# Designing a nanobody against precorrin-2 dehydrogenase

This site on precorrin-2 dehydrogenase from Acetivibrio poses a problem of mixed chemistry. Its helices and strands place lysines, arginines and acidic side chains beside leucines and valines. A binder has to cover the nonpolar patches without stranding charged groups away from water or a partner.

Target sequence: MLVVGGGKIATRRILTLTNFEFEITVVAPNITNEIQQLADDGLVTHIQREFRNEDLDGKFLVVAATDKREINKYIGEKAKELGAYVSVADVKEECNFYFPAVIVKDEIVVGVTGDGKSHKKVKEISNKIRKVLKHENQSGQP

Starting nanobody: EVQLVESGGGLVQAGGSLRLSCVASGIAGIDGWMAWYRQPPGNERDWVATITVRTTLYADSVKGRFTVSRDNAKNTLYLQMNSLEPEDTATYYCWDDVDDIWGQGTLVTVSS

Folding the sequences together gives this model.
């Protein structure tokens, strides 16, 4: 999968994705220290430059998370033309994939999405699920 | 309401150790990723360490000396700080991804 951008939003997306076993490529001229450490540990591949159209080749999921509106829109449009799933960090209407709220308990992963809508409800439901899972874990430990 | 409360800061001599705690009240932090940051006096907040379900990450300046860990049953994030140096003097903050919130901080002072 491809992430374009190396700022705070890109970092959050990448760290969420490390809950899964994806091959993550990050294209950005500048990255946060967190992304740099992920790259140093071999958990992502960092390409230190601006985005190029060829970066989209063979990518099934693309995250456009740059600080430039026009670049994010362009990546979103081009990735969709190539049949990829796209998350555009700043405009939900340009997405055909929405990052869920992710809840992880042991080997179980629960994703909660409102399909890009009702973020407040997603947070409320996610918190209820977290509470239920925390309660079960407490009863299972001495 | 979700809150993060750091504790365990204090004055310690160089070469010493401290263990910081961050207790999350409410439902924060049990399943996402959390991080420690620090703000040295007169400087900007710097990343220290991150813990996810699958991995831990450390800034180069603390690697090998600091260990981040989490007790999900207690909803508590820890930072074990060993071999402390005066450059580690800062206010230490925990951060929670789920709610995008910060604690109020705990001051660590390392004297030479």
């Amino acid at each position: 999968m491809l992430v374009v951008g190396g700022g705070k939003i890109a970092t959050r997306r990448i760290l969420t994705l490390t809950n899964f076993e994806f091959e993550i490529t990050v294209v950005a001229p500048n990255i946060t220290n967190e992304i740099q450490q992920l790259a140093d540990d071999g958990l992502v591949t960092h390409i230190q430059r601006e985005f190029r159209n060829e970066d989209l080749d063979g990518k099934f999921l693309v995250v456009a998370a740059t600080d430039k509106r026009e670049i994010n829109k362009y990546i979103g449009e081009k990735a969709k033309e190539l049949g990829a799933y796209v998350s555009v960090a700043d405009v939900k209407e340009e997405c055909n994939f929405y990052f869920p709220a992710v809840i992880v308990k042991d080997e179980i992963v629960v994703g909660v999405t409102g399909d890009g809508k009702s973020h407040k409800k997603v947070k409320e439901i996610s918190n209820k699920i977290r509470k239920v899972l925390k309660h079960e874990n407490q009863s299972g430990q001495p | 309401e979700v809150q993060l409360v750091e504790s365990g800061g204090g004055l310690v001599q160089a070469g010493g150790s401290l263990r910081l705690s961050c207790v999350a009240s409410g439902i924060a932090g049990i399943d996402g990723w959390m991080a420690w940051y620090r703000q040295p006096p007169g400087n900007e907040r710097d990343w220290v360490a991150t813990i996810t379900v699958r991995t831990t990450l450390y800034a180069d300046s603390v690697k090998g000396r600091f260990t981040v860990s989490r007790d999900n049953a207690k909803n508590t994030l820890y930072l074990q700080m060993n071999s402390l140096e005066p450059e580690d003097t800062a206010t230490y903050y925990c951060w929670d991804d789920v709610d995008d919130i910060w604690g109020q901080g705990t001051l660590v002072t390392v004297s030479s």

All structures and outcomes here come from calculation, so every statement about binding is a prediction that has not been measured. Numbering runs sequentially along each chain, and CDR1 to CDR3 are the nanobody's binding loops. Every mutation is in the nanobody and is made on the current lead, the best design so far.

## Design 1

What happens when Arg54 in CDR2 is mutated to Ser?

Prediction: The design is predicted to bind worse. In the current lead, Arg54 lies against target Asn19, hydrogen-bonds to its backbone and forms a salt bridge with target Glu21. The mutant cannot be placed reliably on the target, perhaps because serine has neither arginine's reach nor its charge.

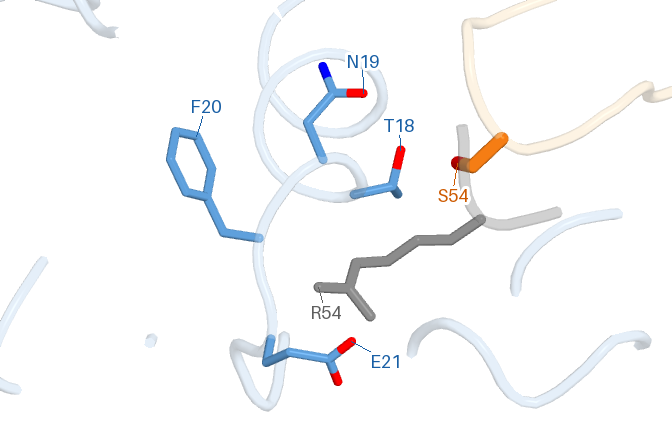
Arg54 to Ser near target Asn19 and Glu21, with the old side chain gray, the new one orange and target residues blue. Throughout, dashed lines are the polar contacts of just the one model drawn; the description keeps to bonds found in a majority of the models.

## Design 2

How does the nanobody respond to Asp31 to Trp in CDR1, with Leu57 to Ala and Tyr58 to Thr in CDR2?

Prediction: The modelled interaction gets weaker, and the binding position becomes uncertain. Asp31 normally contacts target Ile103 and Val104 and pairs with Arg130. Leu57 rests on target Gln37 and Leu38, while Tyr58 only grazes Gln37. The lost charge, the added bulk or the smaller CDR2 side chains could each contribute.

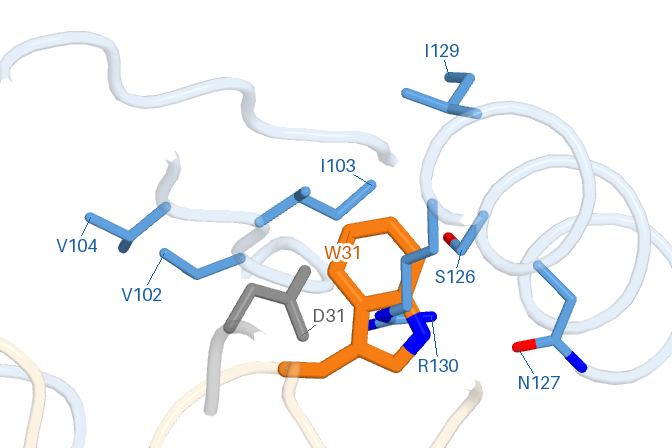
Asp31 to Trp near target Ile103, Val104 and Arg130, with the variant laid onto the earlier design's pose.

## Design 3

What follows from Asp31 to Leu together with Asp97 to Gln in CDR3?

Prediction: The pair is predicted to be damaging. Neutral side chains cannot keep the salt bridges from Asp31 to target Arg130 and from Asp97 to target Arg12. No dependable pose emerges, and the two losses cannot be weighed separately.

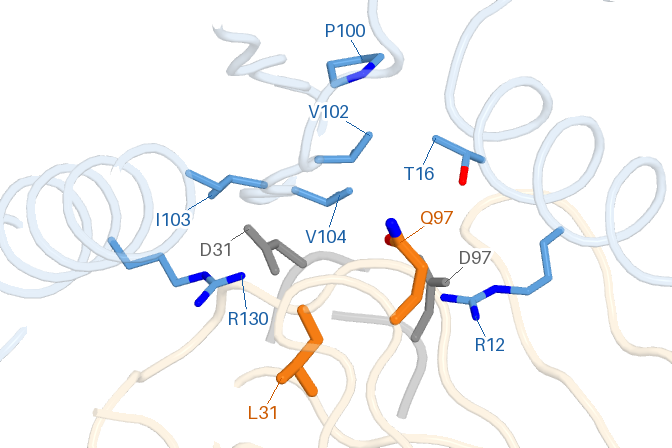
Asp97 to Gln and Asp31 to Leu, with target Arg12, Val104 and Arg130.

## Design 4

What does Asp99 to Lys in CDR3 do?

Prediction: The mutation is predicted to be tolerated, with little net change. A salt bridge with target Lys123 gives way to two positive charges close together. Meanwhile, binder Thr50 gains a hydrogen bond to target Glu34, and binder Asp97 settles against target Arg12. These gains may offset the repulsion, or the original bridge may contribute little. The current lead stays.

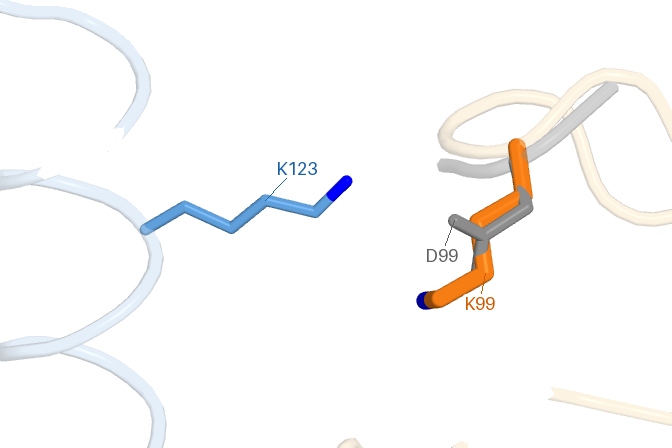
Asp99 to Lys beside target Lys123, with the old binder laid onto the new pose.

## Design 5

How does Thr52 to Ile in CDR2 fare?

Prediction: The modelled interaction is about as strong as before. Threonine only skims target Leu15, Thr18 and Asn19, whereas isoleucine makes nonpolar contact with Leu15. Binder Trp33 gains contact with target Thr11, and binder Trp47 and Thr50 hydrogen-bond to target Glu34. However, binder Arg54 loses its hydrogen bond to target Asn19, and binder Asp100 its salt bridge with target Arg12. The exchange appears even, and the mutation is not kept.

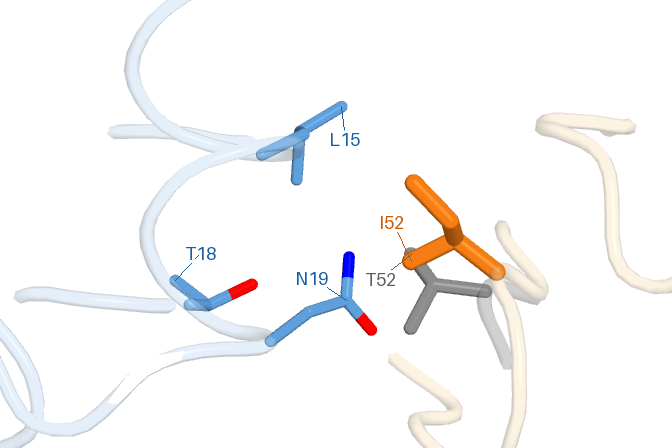
Thr52 to Ile beside target Leu15, Thr18 and Asn19.

## Design 6

What is the effect of Asp97 to Tyr?

Prediction: This design is expected to bind worse. Asp97 holds target Arg12 through a salt bridge and a backbone hydrogen bond, and with tyrosine the model finds no convincing pose. Together with design 3, this suggests that a compact acidic group suits the position.

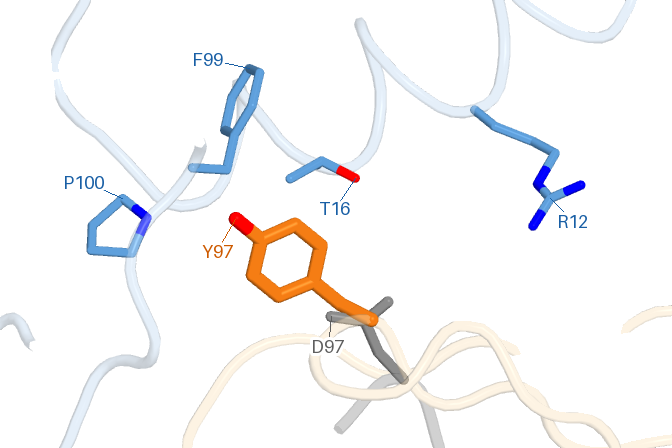
Asp97 to Tyr near target Arg12, Thr16, Phe99 and Pro100.

## Design 7

What happens with Leu57 to Tyr alone?

Prediction: The mutation is predicted to be damaging, leaving the nanobody's placement in doubt. Leucine lies on the target helix at Gln37 and Leu38. Tyrosine is larger, flatter and tipped with a hydroxyl, so it may fit that surface poorly.

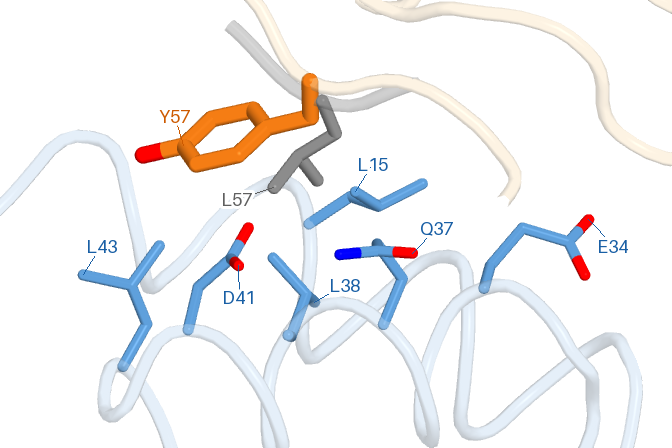
Leu57 to Tyr near target Glu34, Gln37 and Leu38.

## Design 8

What comes of combining Thr56 to Asn and Leu57 to Gln in CDR2?

Prediction: The modelled interaction weakens, and no trustworthy pose results. Thr56 has only a glancing contact with target Asp41, while Leu57 covers part of target Leu38. A polar amide may suit that nonpolar neighbor less well, although the paired mutations leave the cause open.

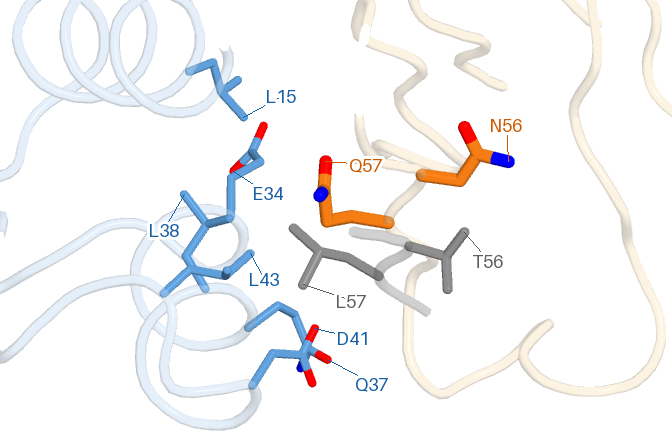
Leu57 to Gln and Thr56 to Asn, with target Gln37, Leu38 and Asp41.

## Design 9

How does Leu57 to Gly affect the design?

Prediction: It is predicted to bind worse, without a well-defined position on the target. Glycine removes the side chain that meets target Gln37 and Leu38, and it may loosen the backbone. Since the larger tyrosine also fares worse, the position probably calls for a particular size and shape.

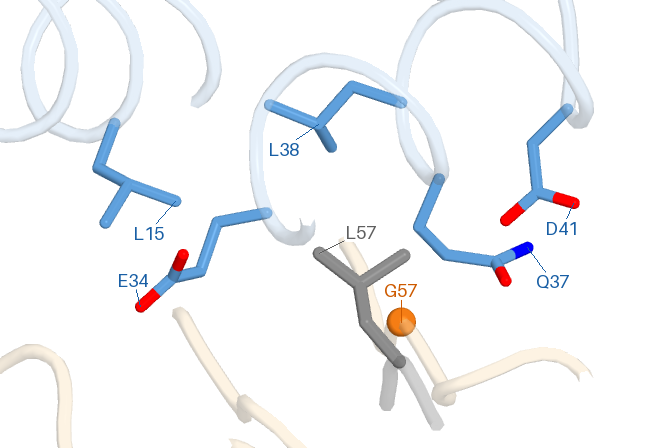
Leu57 to Gly near target Gln37 and Leu38.

## Design 10

What results from Leu57 to Arg with Asp99 to Glu?

Prediction: The combination is predicted to be damaging, and its pose is unreliable. Arginine brings a long, charged side chain to leucine's place beside target Leu38. Glutamate keeps the charge that Asp99 presents to target Lys123. Earlier designs make position 57 the likelier cause, but this one does not isolate it.

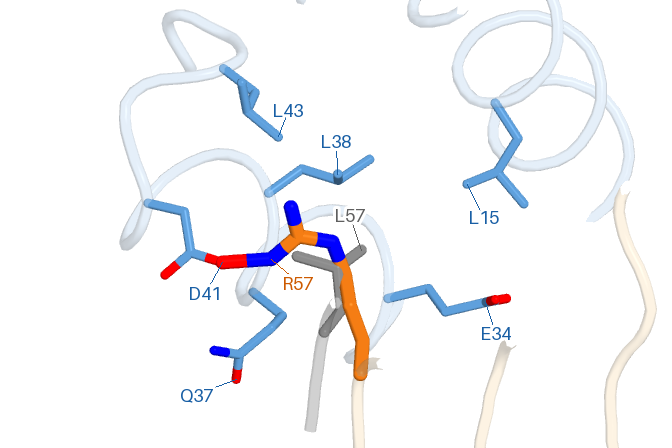
Leu57 to Arg among target Glu34, Gln37, Leu38 and Asp41.

## Design 11

What do Asp31 to Val and Leu57 to His do together?

Prediction: The modelled interaction gets weaker. Valine cannot form aspartate's salt bridge with target Arg130, and histidine puts a polar ring where leucine meets target Gln37 and Leu38. Either could matter, and the complex is too uncertain to reveal new contacts.

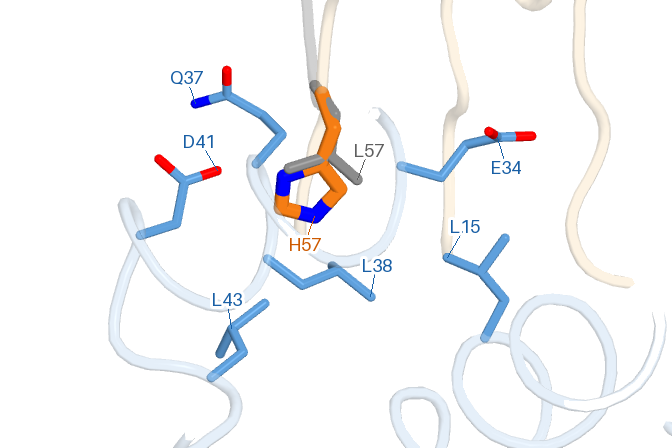
Leu57 to His near target Gln37, Leu38 and Asp41.

## Design 12

What is the outcome of Val98 to Glu in CDR3?

Prediction: The design is predicted to bind far better. Valine hardly reaches target Arg130, whereas glutamate lies against target Lys123. Its negative charge plausibly suits this basic region, although no salt bridge from it is modelled.

Elsewhere, binder Ala28 gains contact with target Lys131, binder Trp33 meets target Thr11, and binder Trp47 hydrogen-bonds to target Glu34. Binder Asp31 loses contact with target Ile103, and binder Asp100 its bridge to target Arg12. This design becomes the current lead.

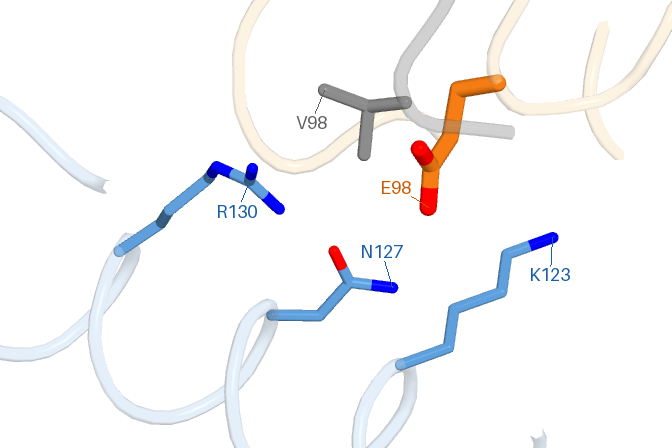
Val98 to Glu near target Lys123, Asn127 and Arg130.

## Design 13

What happens with Leu57 to Phe, Glu98 to Ser and Asp99 to Tyr?

Prediction: The set is predicted to bind worse than the current lead. Phe57 keeps the contacts that leucine now makes with target Glu34, Gln37 and Leu38. Ser98 trades packing against target Lys123 for a backbone hydrogen bond to it, and Tyr99 swaps the Lys123 salt bridge for a hydrogen bond to target Asn127.

Binder Arg54 gains a hydrogen bond to target Asn19, but binder Trp47 loses its hold on target Glu34. The new bonds may not repay that loss and the removal of two acidic groups.

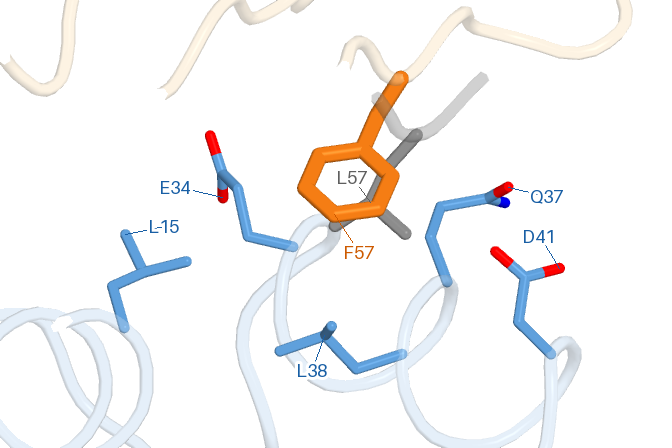
Leu57 to Phe beside target Glu34, Gln37 and Leu38.

## Design 14

How do Val53 to Tyr and Tyr58 to Phe, both in CDR2, fare?

Prediction: The pair is predicted to be advantageous. Tyr53 keeps valine's contact with target Val104 and extends to target Asn19. Phe58, like the tyrosine it replaces, only brushes target Gln37. Binder Asp97 loses some packing against target Arg12. The ring's wider coverage at position 53 is a plausible explanation, though neither mutation is tested alone. Both enter the current lead.

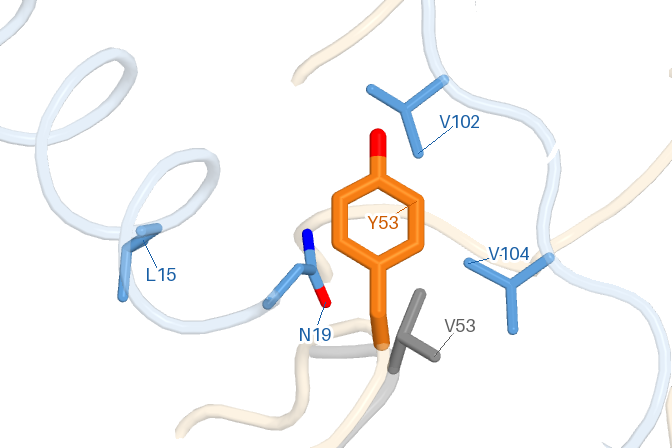
Val53 to Tyr with target Leu15, Asn19, Val102 and Val104.

## Design 15

What follows from Asp31 to Ser with Asp99 to Trp?

Prediction: The modelled interaction gets much weaker. In the current lead, Asp31 hydrogen-bonds to the backbone of target Val104 and pairs with target Arg130, but serine retains only a faint contact with Arg130. Trp99 leans on target Lys123 without aspartate's salt bridge.

Binder Trp33 also loses packing against target Lys8, Thr11 and Glu34. A new backbone hydrogen bond from binder Ala28 to target Asn127 and contact between binder Trp95 and target Arg12 apparently cannot compensate.

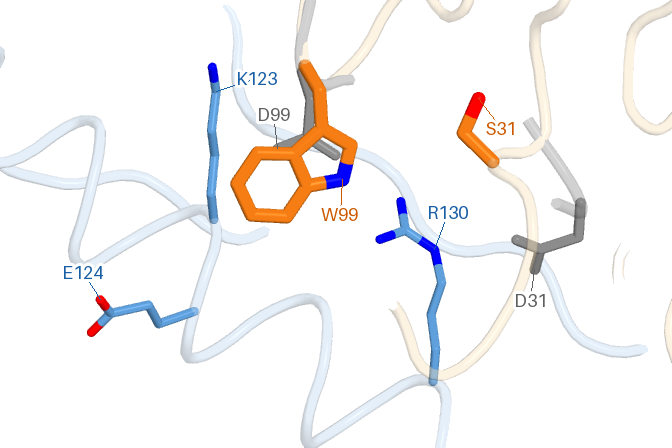
Asp31 to Ser and Asp99 to Trp near target Arg130 and Lys123, with the old binder laid onto the new pose.

## Design 16

What is the effect of Asp31 to Tyr plus Leu57 to His?

Prediction: The design is expected to bind far worse, with no credible pose. A bulky, neutral ring replaces the aspartate that engages target Val104 and Arg130, while a polar ring replaces the leucine on target Glu34, Gln37 and Leu38. As in design 11, the effects cannot be separated.

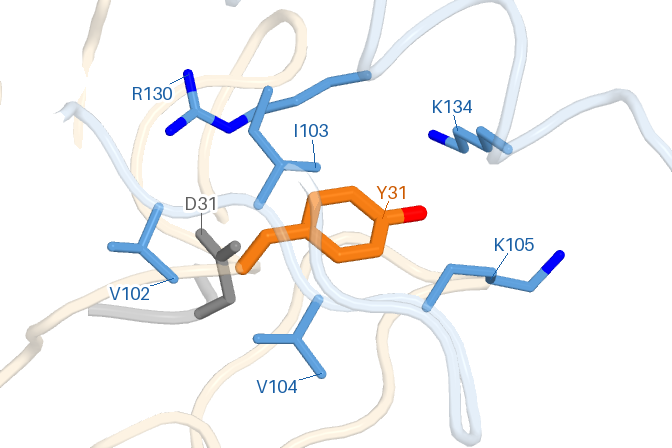
Asp31 to Tyr near target Val104, Arg130 and Lys134.

## Design 17

What comes of Asp31 to Glu and Trp33 to Gln in CDR1, with Thr55 to Gln in CDR2?

Prediction: The combination is predicted to be highly damaging. Glu31 keeps aspartate's charge but makes no lasting target contact. Trp33 spans target Lys8, Thr11, Arg12, Leu15 and Glu34, hydrogen-bonding to the last, whereas glutamine retains only Leu15. Gln55 reaches target Leu43, where threonine merely grazes Thr18 and Leu38.

Binder Thr50 lets go of target Glu34, and binder Trp95 of target Lys8. Binder Tyr53 gains contacts with target Val102 and Ile103, and binder Asp97 a backbone hydrogen bond to target Arg12. Losing the broad tryptophan ring may be costly, but its share is unknown.

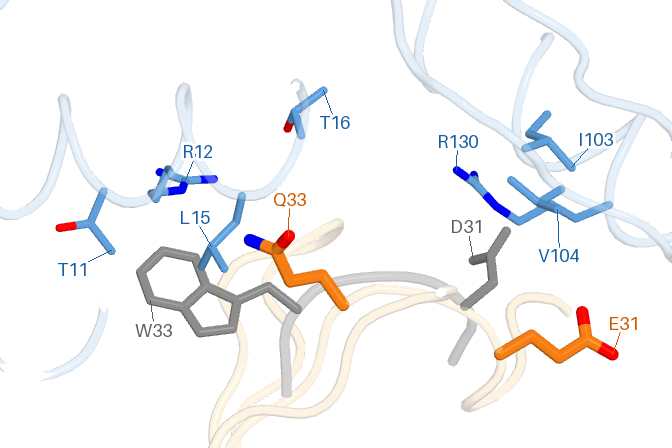
Trp33 to Gln and Asp31 to Glu, with target Arg12, Leu15, Val104 and Arg130.

## Design 18

What happens with Gly29 to Leu and Ile30 to Phe in CDR1, plus Thr52 to Ala?

Prediction: The modelled interaction gets stronger. Phe30 lies against target Arg130, where isoleucine has no persistent contact, and aromatic rings generally pair well with arginine. Leu29 gives up glycine's marginal contact with Arg130, and Ala52 keeps threonine's contact with target Leu15.

Binder Tyr53 spreads onto target Leu15 and Thr16, binder Arg54 hydrogen-bonds to the backbone of target Asp106, and binder Asp60 no longer sits close to the like-charged target Asp40. No single mutation can be credited, and all three are kept.

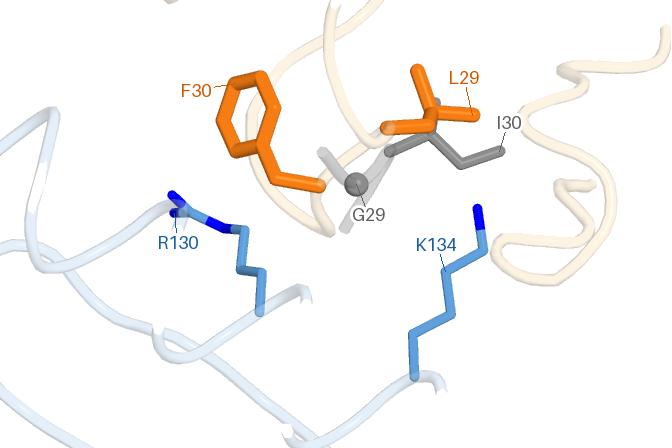
Ile30 to Phe and Gly29 to Leu near target Arg130 and Lys134.

## What this target wants from a binder

Design 18 is the best overall, with a confidently modelled interface, and is predicted to bind far better than the starting nanobody. It carries Gly29 to Leu, Ile30 to Phe, Thr52 to Ala, Val53 to Tyr, Tyr58 to Phe and Val98 to Glu.

Final nanobody: EVQLVESGGGLVQAGGSLRLSCVASGIALFDGWMAWYRQPPGNERDWVATIAYRTTLFADSVKGRFTVSRDNAKNTLYLQMNSLEPEDTATYYCWDDEDDIWGQGTLVTVSS

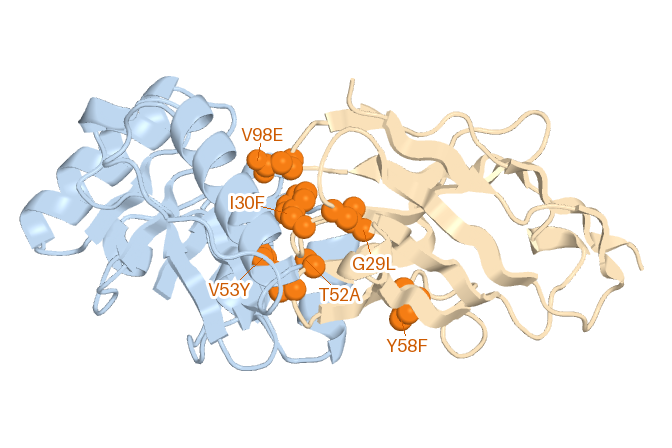
The final complex, with the target pale blue, the binder pale orange and side chains that differ from the start as orange spheres.

The predictions favor an acidic CDR3 facing the target's basic residues. Asp97 pairs with target Arg12, Asp100 with target Lys8, and Glu98 and Asp99 meet target Lys123. Glu98 is the only mutation that gives a predicted gain on its own, while position 99 tolerates lysine in the starting design.

They also favor broad aromatic coverage, though that evidence comes from modelled contacts and combined mutations. Binder Trp33 spans the target surface from Lys8 to Leu15, Tyr53 links target Leu15 to Val102 and Val104, and Phe30 covers target Arg130. Binder Trp33, Trp47 and Thr50 all hydrogen-bond to target Glu34.

Finally, the predictions favor keeping binder Leu57 against target Gln37 and Leu38, the short acidic Asp31 at target Val104, and the long basic Arg54, which ends up by target Val104 and Asp106. Every design that replaces one of these is predicted to bind worse, although Asp31 is never changed alone. The changes to avoid are shrinking Arg54, neutralizing Asp97 and trading Leu57 for a much smaller, bulkier or more polar side chain.